The starting design is a 117-residue nanobody set against a DUF6970 domain-containing protein from Cytophagales.

Target: MDAPACIQTLIKTDPQPIEVWRYKFDGQMVYYVAADCCDQFNSVYDSNCNLICHPSGGIAGGGDGQCPEFHNTATDGVLIWKKK

Starting nanobody: QVQLQESGGGLVQAGGSLRLSCAASGSFSSILYAGWYRQAPGKQRELVAVIGNTRTKYADSVKGRFTISRDNAKNTVYLQMDSLRPEDTAVYYCNAEIRGNGLRSYWGQGTQVTVSS

Predicted starting complex, target first:
């Protein structure tokens, strides 16, 4: 998987993630980690594994409000991991 | 381009039922998540129900009365609304995260549900 080591560790130790997508966002490569549903925020990390935001999931459907237009402004989205 | 189109709204008496549909069309692979949100005049949009692959979540105010479901072959998401109350009156919006060229979020235009006493 073409992703930072901490993302690889996350998907091995946390049962919630089902997909990881790589995007170009705000001039950098970022990693969107999606859960199966609803109970967890979905998270975007930079290439150094710093949390950027939760663009989706949660109560209001817009995540945590830190990147409300992420899915509509991020580009070059590629699925890089899917839970079997 | 992906479009979400809601249907099934309308005027109904308290205690009645409605079934909302949200059909996804355009060029895409599949739906990851979908949900229904509602907004009454002068209020913020609030979650009603969401569905992932198999799991669902409902707002406490609609549990036991509303059921979300999806038909992946038709790329359509449904909201069955039973035991409707006047406080359920709102514009209902479909939202979906859709796999295609990337994973992207889309919203429908909304459908009005009006519950009279």
């Amino acid at each position: 998987m073409d992703a930072p080591a901490c993302i690889q560790t996350l998907i091995k130790t946390d049962p919630q993630p089902i997909e990881v997508w790589r995007y170009k966002f705000d001039g950098q490569m970022v990693y969107y980690v999606a859960a199966d549903c609803c109970d967890q925020f979905n998270s975007v990390y930079d290439s150094n594994c710093n949390l950027i935001c939760h663009p989706s999931g949660g109560i209001a459907g817009g995540g945590d409000g830190q990147c409300p237009e992420f899915h509509n402004t991020a580009t070059d989205g590629v699925l890089i991991w899917k839970k079997k | 381009q992906v479009q979400l189109q809601e249907s099934g709204g309308g005027l109904v008496q308290a205690g009645g039922s409605l079934r909302l549909s949200c059909a996804a069309s355009g060029s895409f692979s599949s739906i990851l998540y979908a949900g229904w949100y509602r907004q009454a005049p002068g209020k913020q949009r609030e979650l009603v129900a969401v569905i992932g692959n198999t799991r669902t979540k409902y707002a406490d105010s609609v549990k036991g009365r509303f059921t979300i479901s999806r038909d992946n072959a038709k790329n359509t998401v449904y909201l069955q609304m039973d035991s409707l109350r006047p406080e359920d009156t709102a514009v209902y919006y479909c939202n979906a995260e859709i796999r295609g060229n990337g994973l992207r979020s889309y919203w429908g235009q909304g459908t009005q549900v009006t519950v009279s006493s």

Residues are numbered sequentially along each chain rather than by an antibody scheme, and belong to the nanobody unless marked as the target's. All structures and outcomes here come from modelling, without experimental testing.

CDR2 lies along the target's Asp36–Cys38 loop, where Arg55 forms a salt bridge. In CDR1, Tyr33 hydrogen-bonds to target Ala35 and Asn42, while framework Tyr37 rests on target Ala60 and Gly61. CDR3 stretches across target Glu19, Trp21, Tyr32 and His71.

## Design 1

Problem: Can Thr54Gln/Glu97Tyr be regarded as beneficial for predicted engagement of the target?

Solution: No, it is predicted to be detrimental, and no reliable pose emerges. Thr54 only grazes target Asp36, whereas Glu97 hydrogen-bonds to target Tyr32 and Ser56. An aromatic ring may fit that polar site poorly, but neither substitution is tested alone.

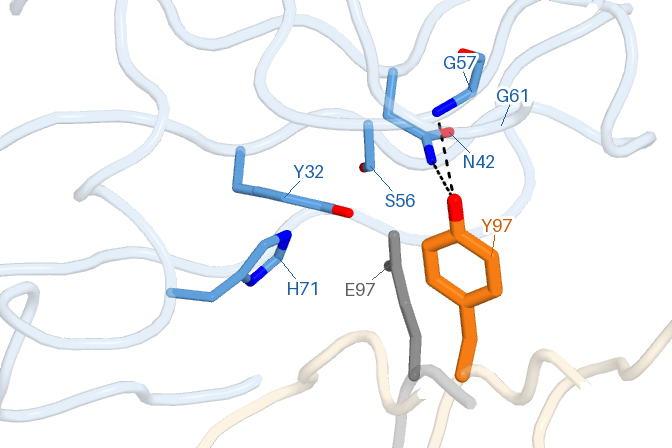
Glu97Tyr near target Tyr32 and Ser56, with the old side chain gray, the new one orange and target residues blue. Throughout, dashed lines are the polar contacts of just the one model drawn; only those that persist from model to model count as bonds in the text.

## Design 2

Problem: What would you expect if Tyr33Gly were applied to the starting nanobody?

Solution: Expect much stronger binding, probably. Glycine gives up tyrosine's hydrogen bonds and packing, and Glu97 loses its hydrogen bonds too. However, Leu32 and Glu97 now pack against target Cys37, and Arg55 gains a salt bridge to target Asp39. Removing the ring plausibly lets its neighbours settle better. This becomes the best design so far.

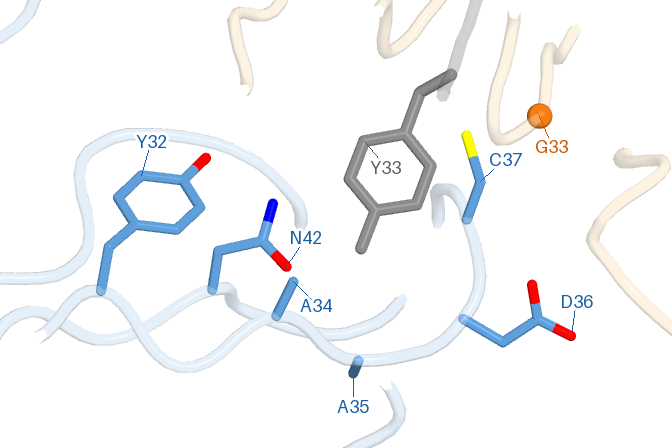
Tyr33Gly near target Ala35, Cys37 and Asn42.

## Design 3

Problem: Does Phe28Ile/Asn53Arg/Ser105Asn weaken the modelled interaction?

Solution: No, the predicted interaction tightens, and all three are carried forward. Arg53 keeps the backbone hydrogen bond to target Asp36 while reaching target Ile18 and the backbone of target Lys84. Asn105 turns glancing contacts into packing on target Ser56 and His71, with a backbone hydrogen bond to the latter. Position 28 makes no lasting contact either way. Individual contributions cannot be separated here.

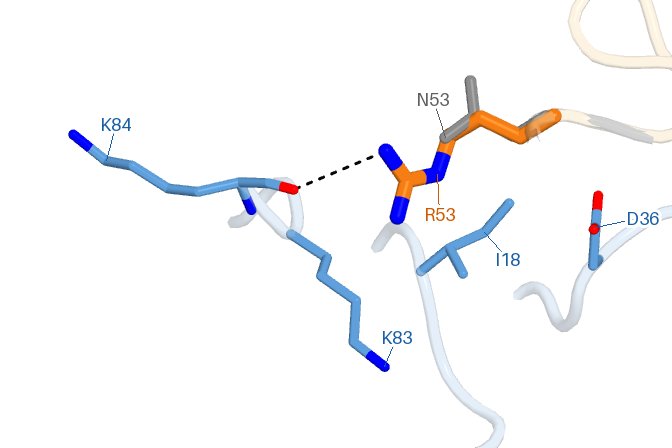
Asn53Arg near target Ile18, Asp36 and Lys84.

## Design 4

Problem: Comment on whether Leu32Arg/Arg99Phe/Arg104Leu favours or disfavours predicted binding.

Solution: It strongly disfavours predicted binding. Phe99 trades a salt bridge with target Glu19 for packing on target Trp21. Arg32 takes up that bridge but leaves target Ile18 and sits near the like-charged target Lys82. Leu104 cannot reproduce arginine's hydrogen bonds to the backbone of target His71 and Ala74. The new hydrophobic contacts apparently fail to compensate.

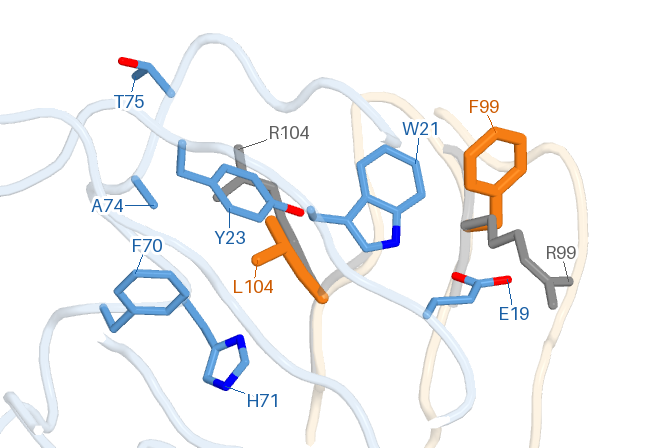
Arg104Leu and Arg99Phe near target Glu19, Trp21 and His71.

## Design 5

Problem: Can Ala34Met/Arg53Lys/Glu97Thr be regarded as beneficial for modelled engagement?

Solution: No, it is predicted to be highly detrimental. The nanobody docks differently: Lys53 loses arginine's contacts, Thr97 hydrogen-bonds to target Ala60 and Gly61 instead of target Tyr32 and Asn42, and Met34 merely brushes target Ala60. Which substitution drives the move is unresolved.

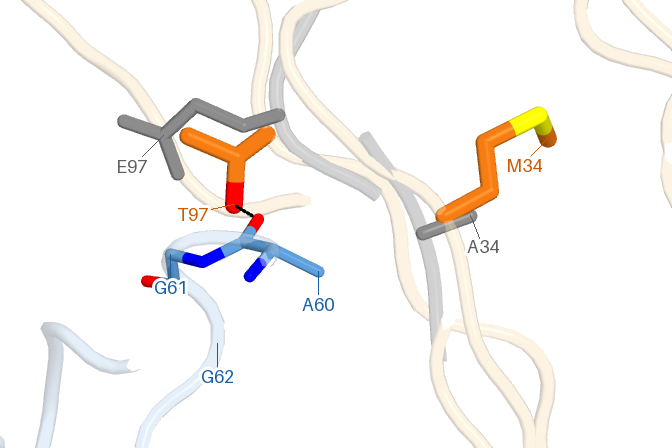
Glu97Thr and Ala34Met near target Ala60 and Gly61.

## Design 6

Problem: What would you expect from Arg55Lys/Arg99Gln?

Solution: Expect much weaker binding, likely, with no dependable pose. Arg55 bridges target Asp36 and Asp39 and hydrogen-bonds to the backbone of target Cys37. Lysine keeps the charge but lacks the broad guanidinium group, and neutral Gln99 cannot form a salt bridge with target Glu19. Either loss could matter.

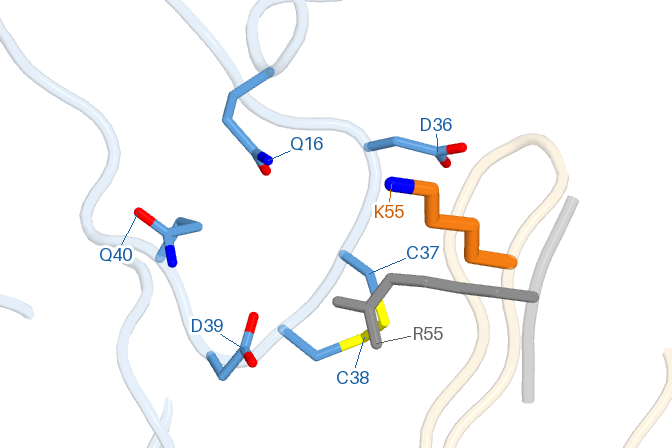
Arg55Lys near target Asp36, Cys37 and Asp39.

## Design 7

Problem: Does Ser29Asp/Thr54Ser weaken the modelled interaction?

Solution: No, the predicted interaction tightens, making this the best design so far. Position 29 has no steady contact, and Ser54, like threonine, only skims target Asp36. Neighbouring Arg55 gains a hydrogen bond to that aspartate's backbone, but the contacts explain little else.

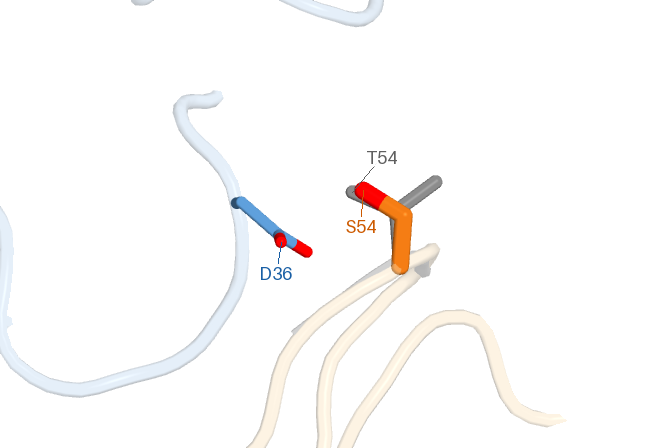
Thr54Ser beside target Asp36.

## Design 8

Problem: Comment on whether Arg55Glu/Lys57Asp/Gly102Met favours or disfavours predicted binding.

Solution: It heavily disfavours predicted binding, leaving no credible pose. Arg55 and Lys57 both pair with target Asp39, so reversing their charges probably causes repulsion from the acidic loop. Methionine's added bulk in CDR3 may also contribute.

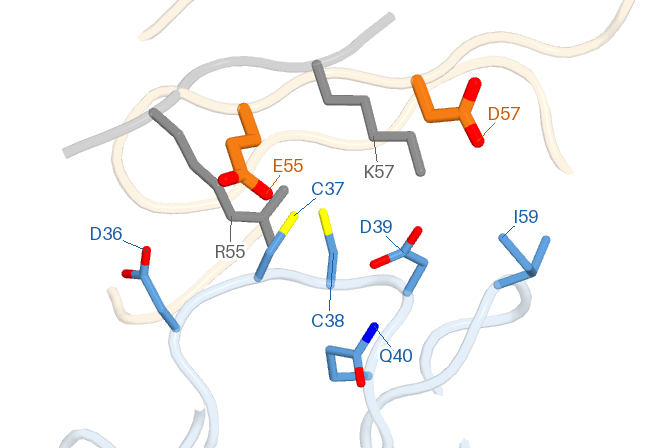
Arg55Glu and Lys57Asp near target Asp36 and Asp39.

## Design 9

Problem: Can Gly33Tyr be regarded as beneficial for predicted engagement?

Solution: No, it is predicted to be very detrimental. The restored ring makes only faint contacts, the pose shifts, and Tyr37 loses its hydrogen bonds to target Cys38 and Gly58 and its packing on target Ala60. This supports the inference that bulk here obstructs seating elsewhere.

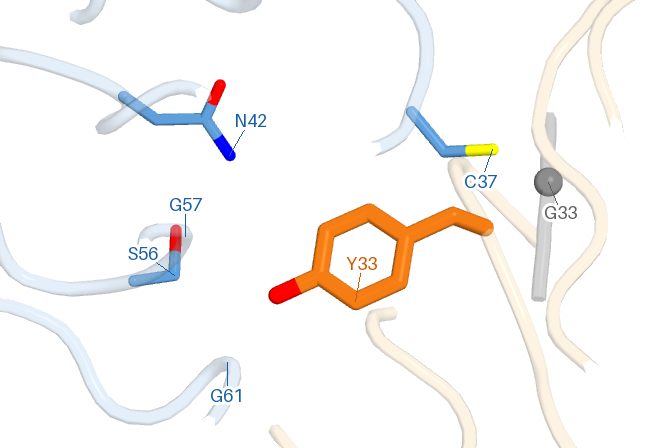
Gly33Tyr near target Asn42, Ser56 and Gly61.

## Design 10

Problem: What would you expect from Asn105Ala?

Solution: Expect weaker binding, likely. Alanine retains the contacts with target His71 but no longer reaches target Ser56. Framework hydrogen bonds from Tyr37 to target Gly58 and from Leu47 to target Ile59 also disappear, suggesting that asparagine helps steady this region.

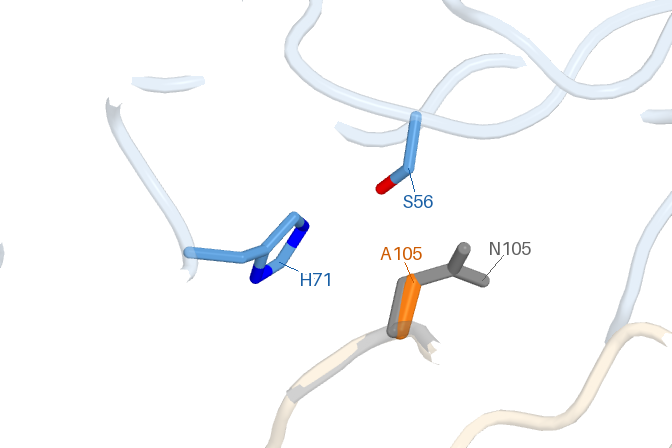
Asn105Ala near target Ser56 and His71.

## Design 11

Problem: Does Lys57Tyr weaken the modelled interaction?

Solution: No, the predicted interaction is essentially unaffected, and lysine stays. Its salt bridge to target Asp39 gives way to a light touch, while Val50 moves its packing from target Cys38 to Asp39. That bridge appears dispensable, perhaps because Arg55 engages the same aspartate.

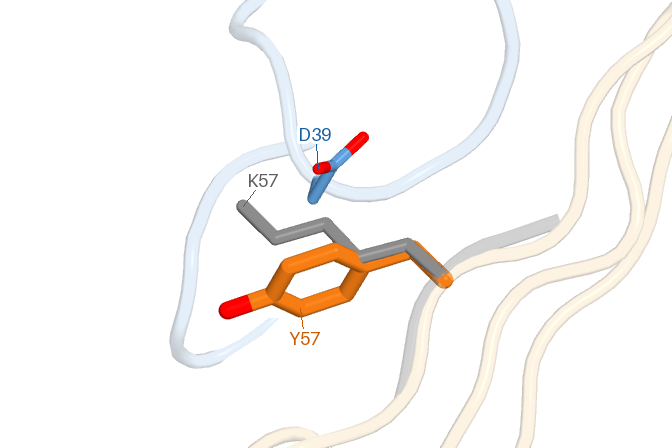
Lys57Tyr beside target Asp39.

## Design 12

Problem: Comment on whether Val50Leu/Arg99Tyr/Gly102Trp favours or disfavours predicted binding.

Solution: It sharply disfavours predicted binding, and the pose becomes uncertain. Tyr99 removes the charge that pairs with target Glu19. Leucine enlarges a residue already packed against target Cys38, and tryptophan may crowd the spot where glycine skirts target Trp21 and Tyr23. Any of these could be responsible.

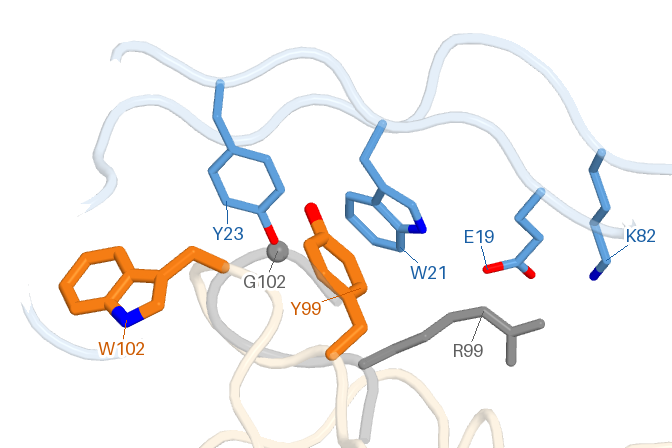
Arg99Tyr and Gly102Trp near target Glu19, Trp21 and Tyr23.

## Design 13

Problem: Can Leu103Tyr be regarded as beneficial for modelled engagement?

Solution: No, it is predicted to be severely detrimental, with no trustworthy pose. Leucine nestles against target Glu19, Trp21 and Tyr32 while its backbone hydrogen-bonds to target Tyr23. A longer, rigid ring probably fits this site badly.

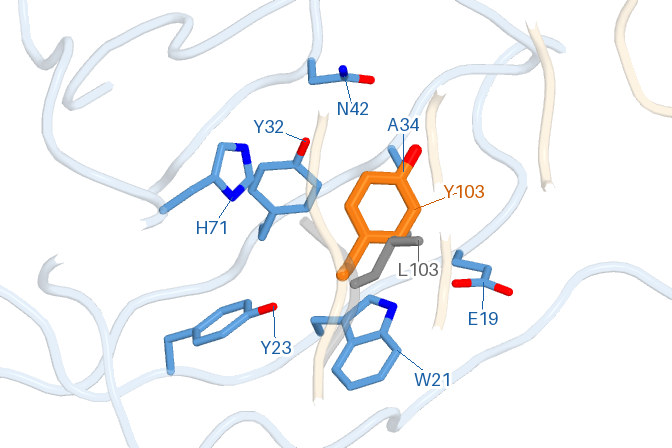
Leu103Tyr near target Glu19, Trp21 and Tyr32.

## Design 14

Problem: What would you expect from Gly52Tyr/Gly102His/Asn105Ser?

Solution: Expect far weaker binding, likely, without a settled pose. Rings replace two glycines lying beside the target, Gly52 at target Asp36 and Cys37, and Gly102 at target Trp21 and Tyr23. Crowding is plausible, though shortening Asn105 may also cost its packing on target Ser56.

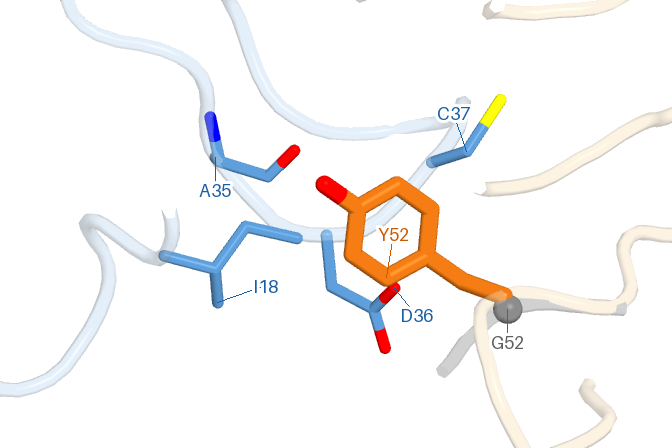
Gly52Tyr superimposed on the earlier pose, near target Asp36 and Cys37.

## Design 15

Problem: Does Gly33Tyr/Arg53Asn/Asn105Ser weaken the modelled interaction?

Solution: Yes, it greatly weakens the predicted interaction. Tyr33 recovers its hydrogen bonds to target Ala35 and Asn42, but Asn53 loses target Lys84 and Ser105 scarcely meets target His71. The pose shifts and Tyr37 loses the same contacts as in design 9, so tyrosine alone could account for much of the decline.

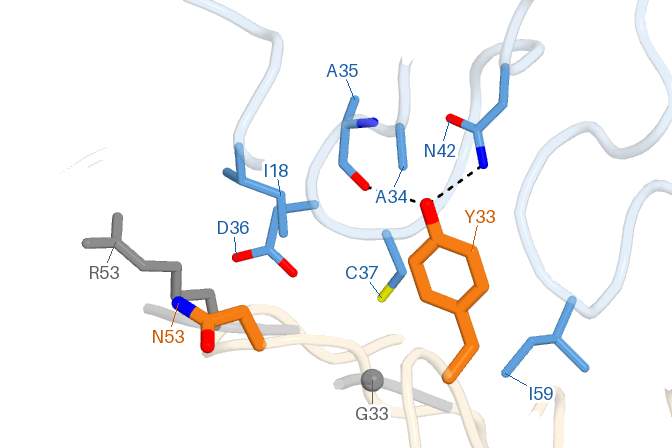
Gly33Tyr and Arg53Asn near target Ile18, Ala35 and Asn42.

## Design 16

Problem: Comment on whether Leu103Trp favours or disfavours predicted binding.

Solution: It strongly disfavours predicted binding. Tryptophan keeps leucine's contacts and adds target Ile18 and Ala34, yet Glu97 loses its hydrogen bond to target Tyr32, and Leu47 its backbone bond to target Ile59. The larger ring seems to gain local packing at the expense of overall fit.

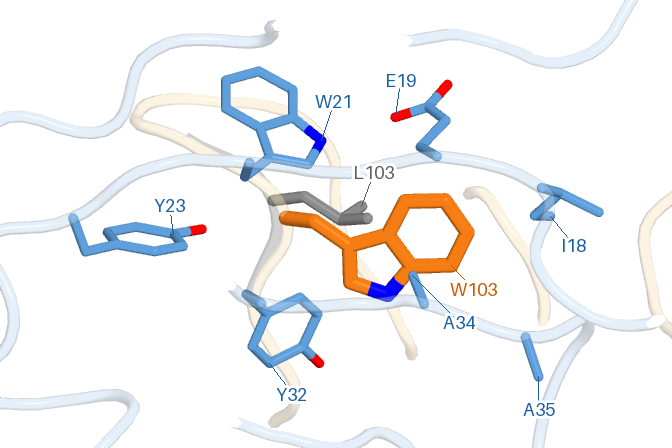
Leu103Trp near target Ile18, Trp21, Tyr32 and Ala34.

## Design 17

Problem: Can Gly102Asn be regarded as beneficial for predicted engagement?

Solution: No, it is predicted to be highly detrimental, and no convincing pose remains. Glycine's slight contact with target Trp21 and Tyr23 hardly explains this. The loop may need its small size or backbone flexibility, consistent with the designs carrying methionine, tryptophan or histidine here.

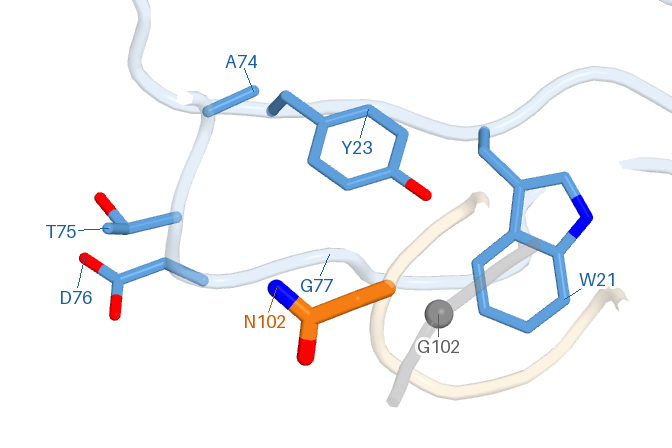
Gly102Asn superimposed on the earlier pose, near target Trp21 and Tyr23.

## Design 18

Problem: What would you expect from Leu103Met?

Solution: Expect weaker binding, likely. Methionine preserves packing on target Trp21 and Tyr32 and the backbone bond to target Tyr23, but loses contact with target Glu19. Its flexible, unbranched chain presumably fills the site less snugly than leucine.

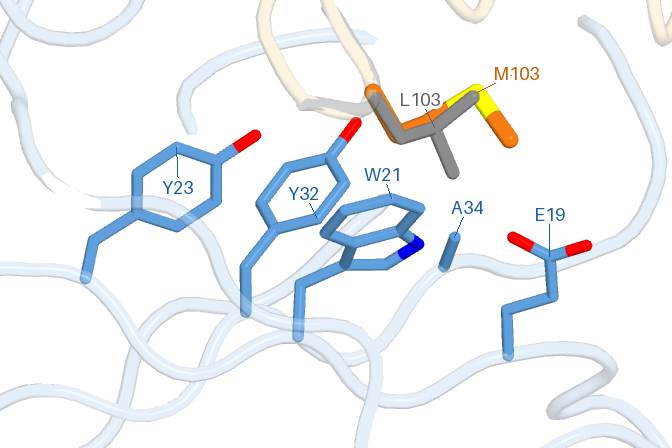
Leu103Met near target Glu19, Trp21 and Tyr32.

## What the target wants

The best overall is design 7, carrying Phe28Ile/Ser29Asp/Tyr33Gly/Asn53Arg/Thr54Ser/Ser105Asn. It has a confidently modelled interface and is predicted to bind far better than the start.

Final nanobody: QVQLQESGGGLVQAGGSLRLSCAASGSIDSILGAGWYRQAPGKQRELVAVIGRSRTKYADSVKGRFTISRDNAKNTVYLQMDSLRPEDTAVYYCNAEIRGNGLRNYWGQGTQVTVSS

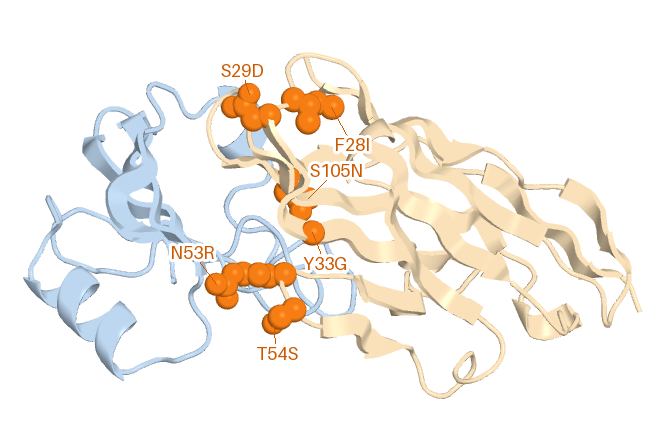
The final complex, with the target pale blue, the nanobody pale orange and side chains differing from the start shown as orange spheres.

The predictions favour glycine at 33, apparently letting framework Tyr37 and Leu47 meet the target's Gly58–Gly61 loop. In CDR3 they favour glycine at 102, leucine at 103 against target Trp21 and Tyr32, and asparagine at 105 against target Ser56 and His71. Single substitutions support each of these choices.

They also favour keeping the charged contacts: Arg55 with target Asp36 and Asp39, Arg99 with target Glu19, Glu97 with target Tyr32, and Arg53 and Arg104 with the target's backbone. This evidence is less direct, because these residues change only in combinations. Position 57 tolerates tyrosine as well as lysine.

The models argue against aromatic rings at 33 or 103, side chains at 102 and, more tentatively, negative charges at 55 and 57. Extra contacts at one residue are not predicted to help when they unseat the rest of the nanobody.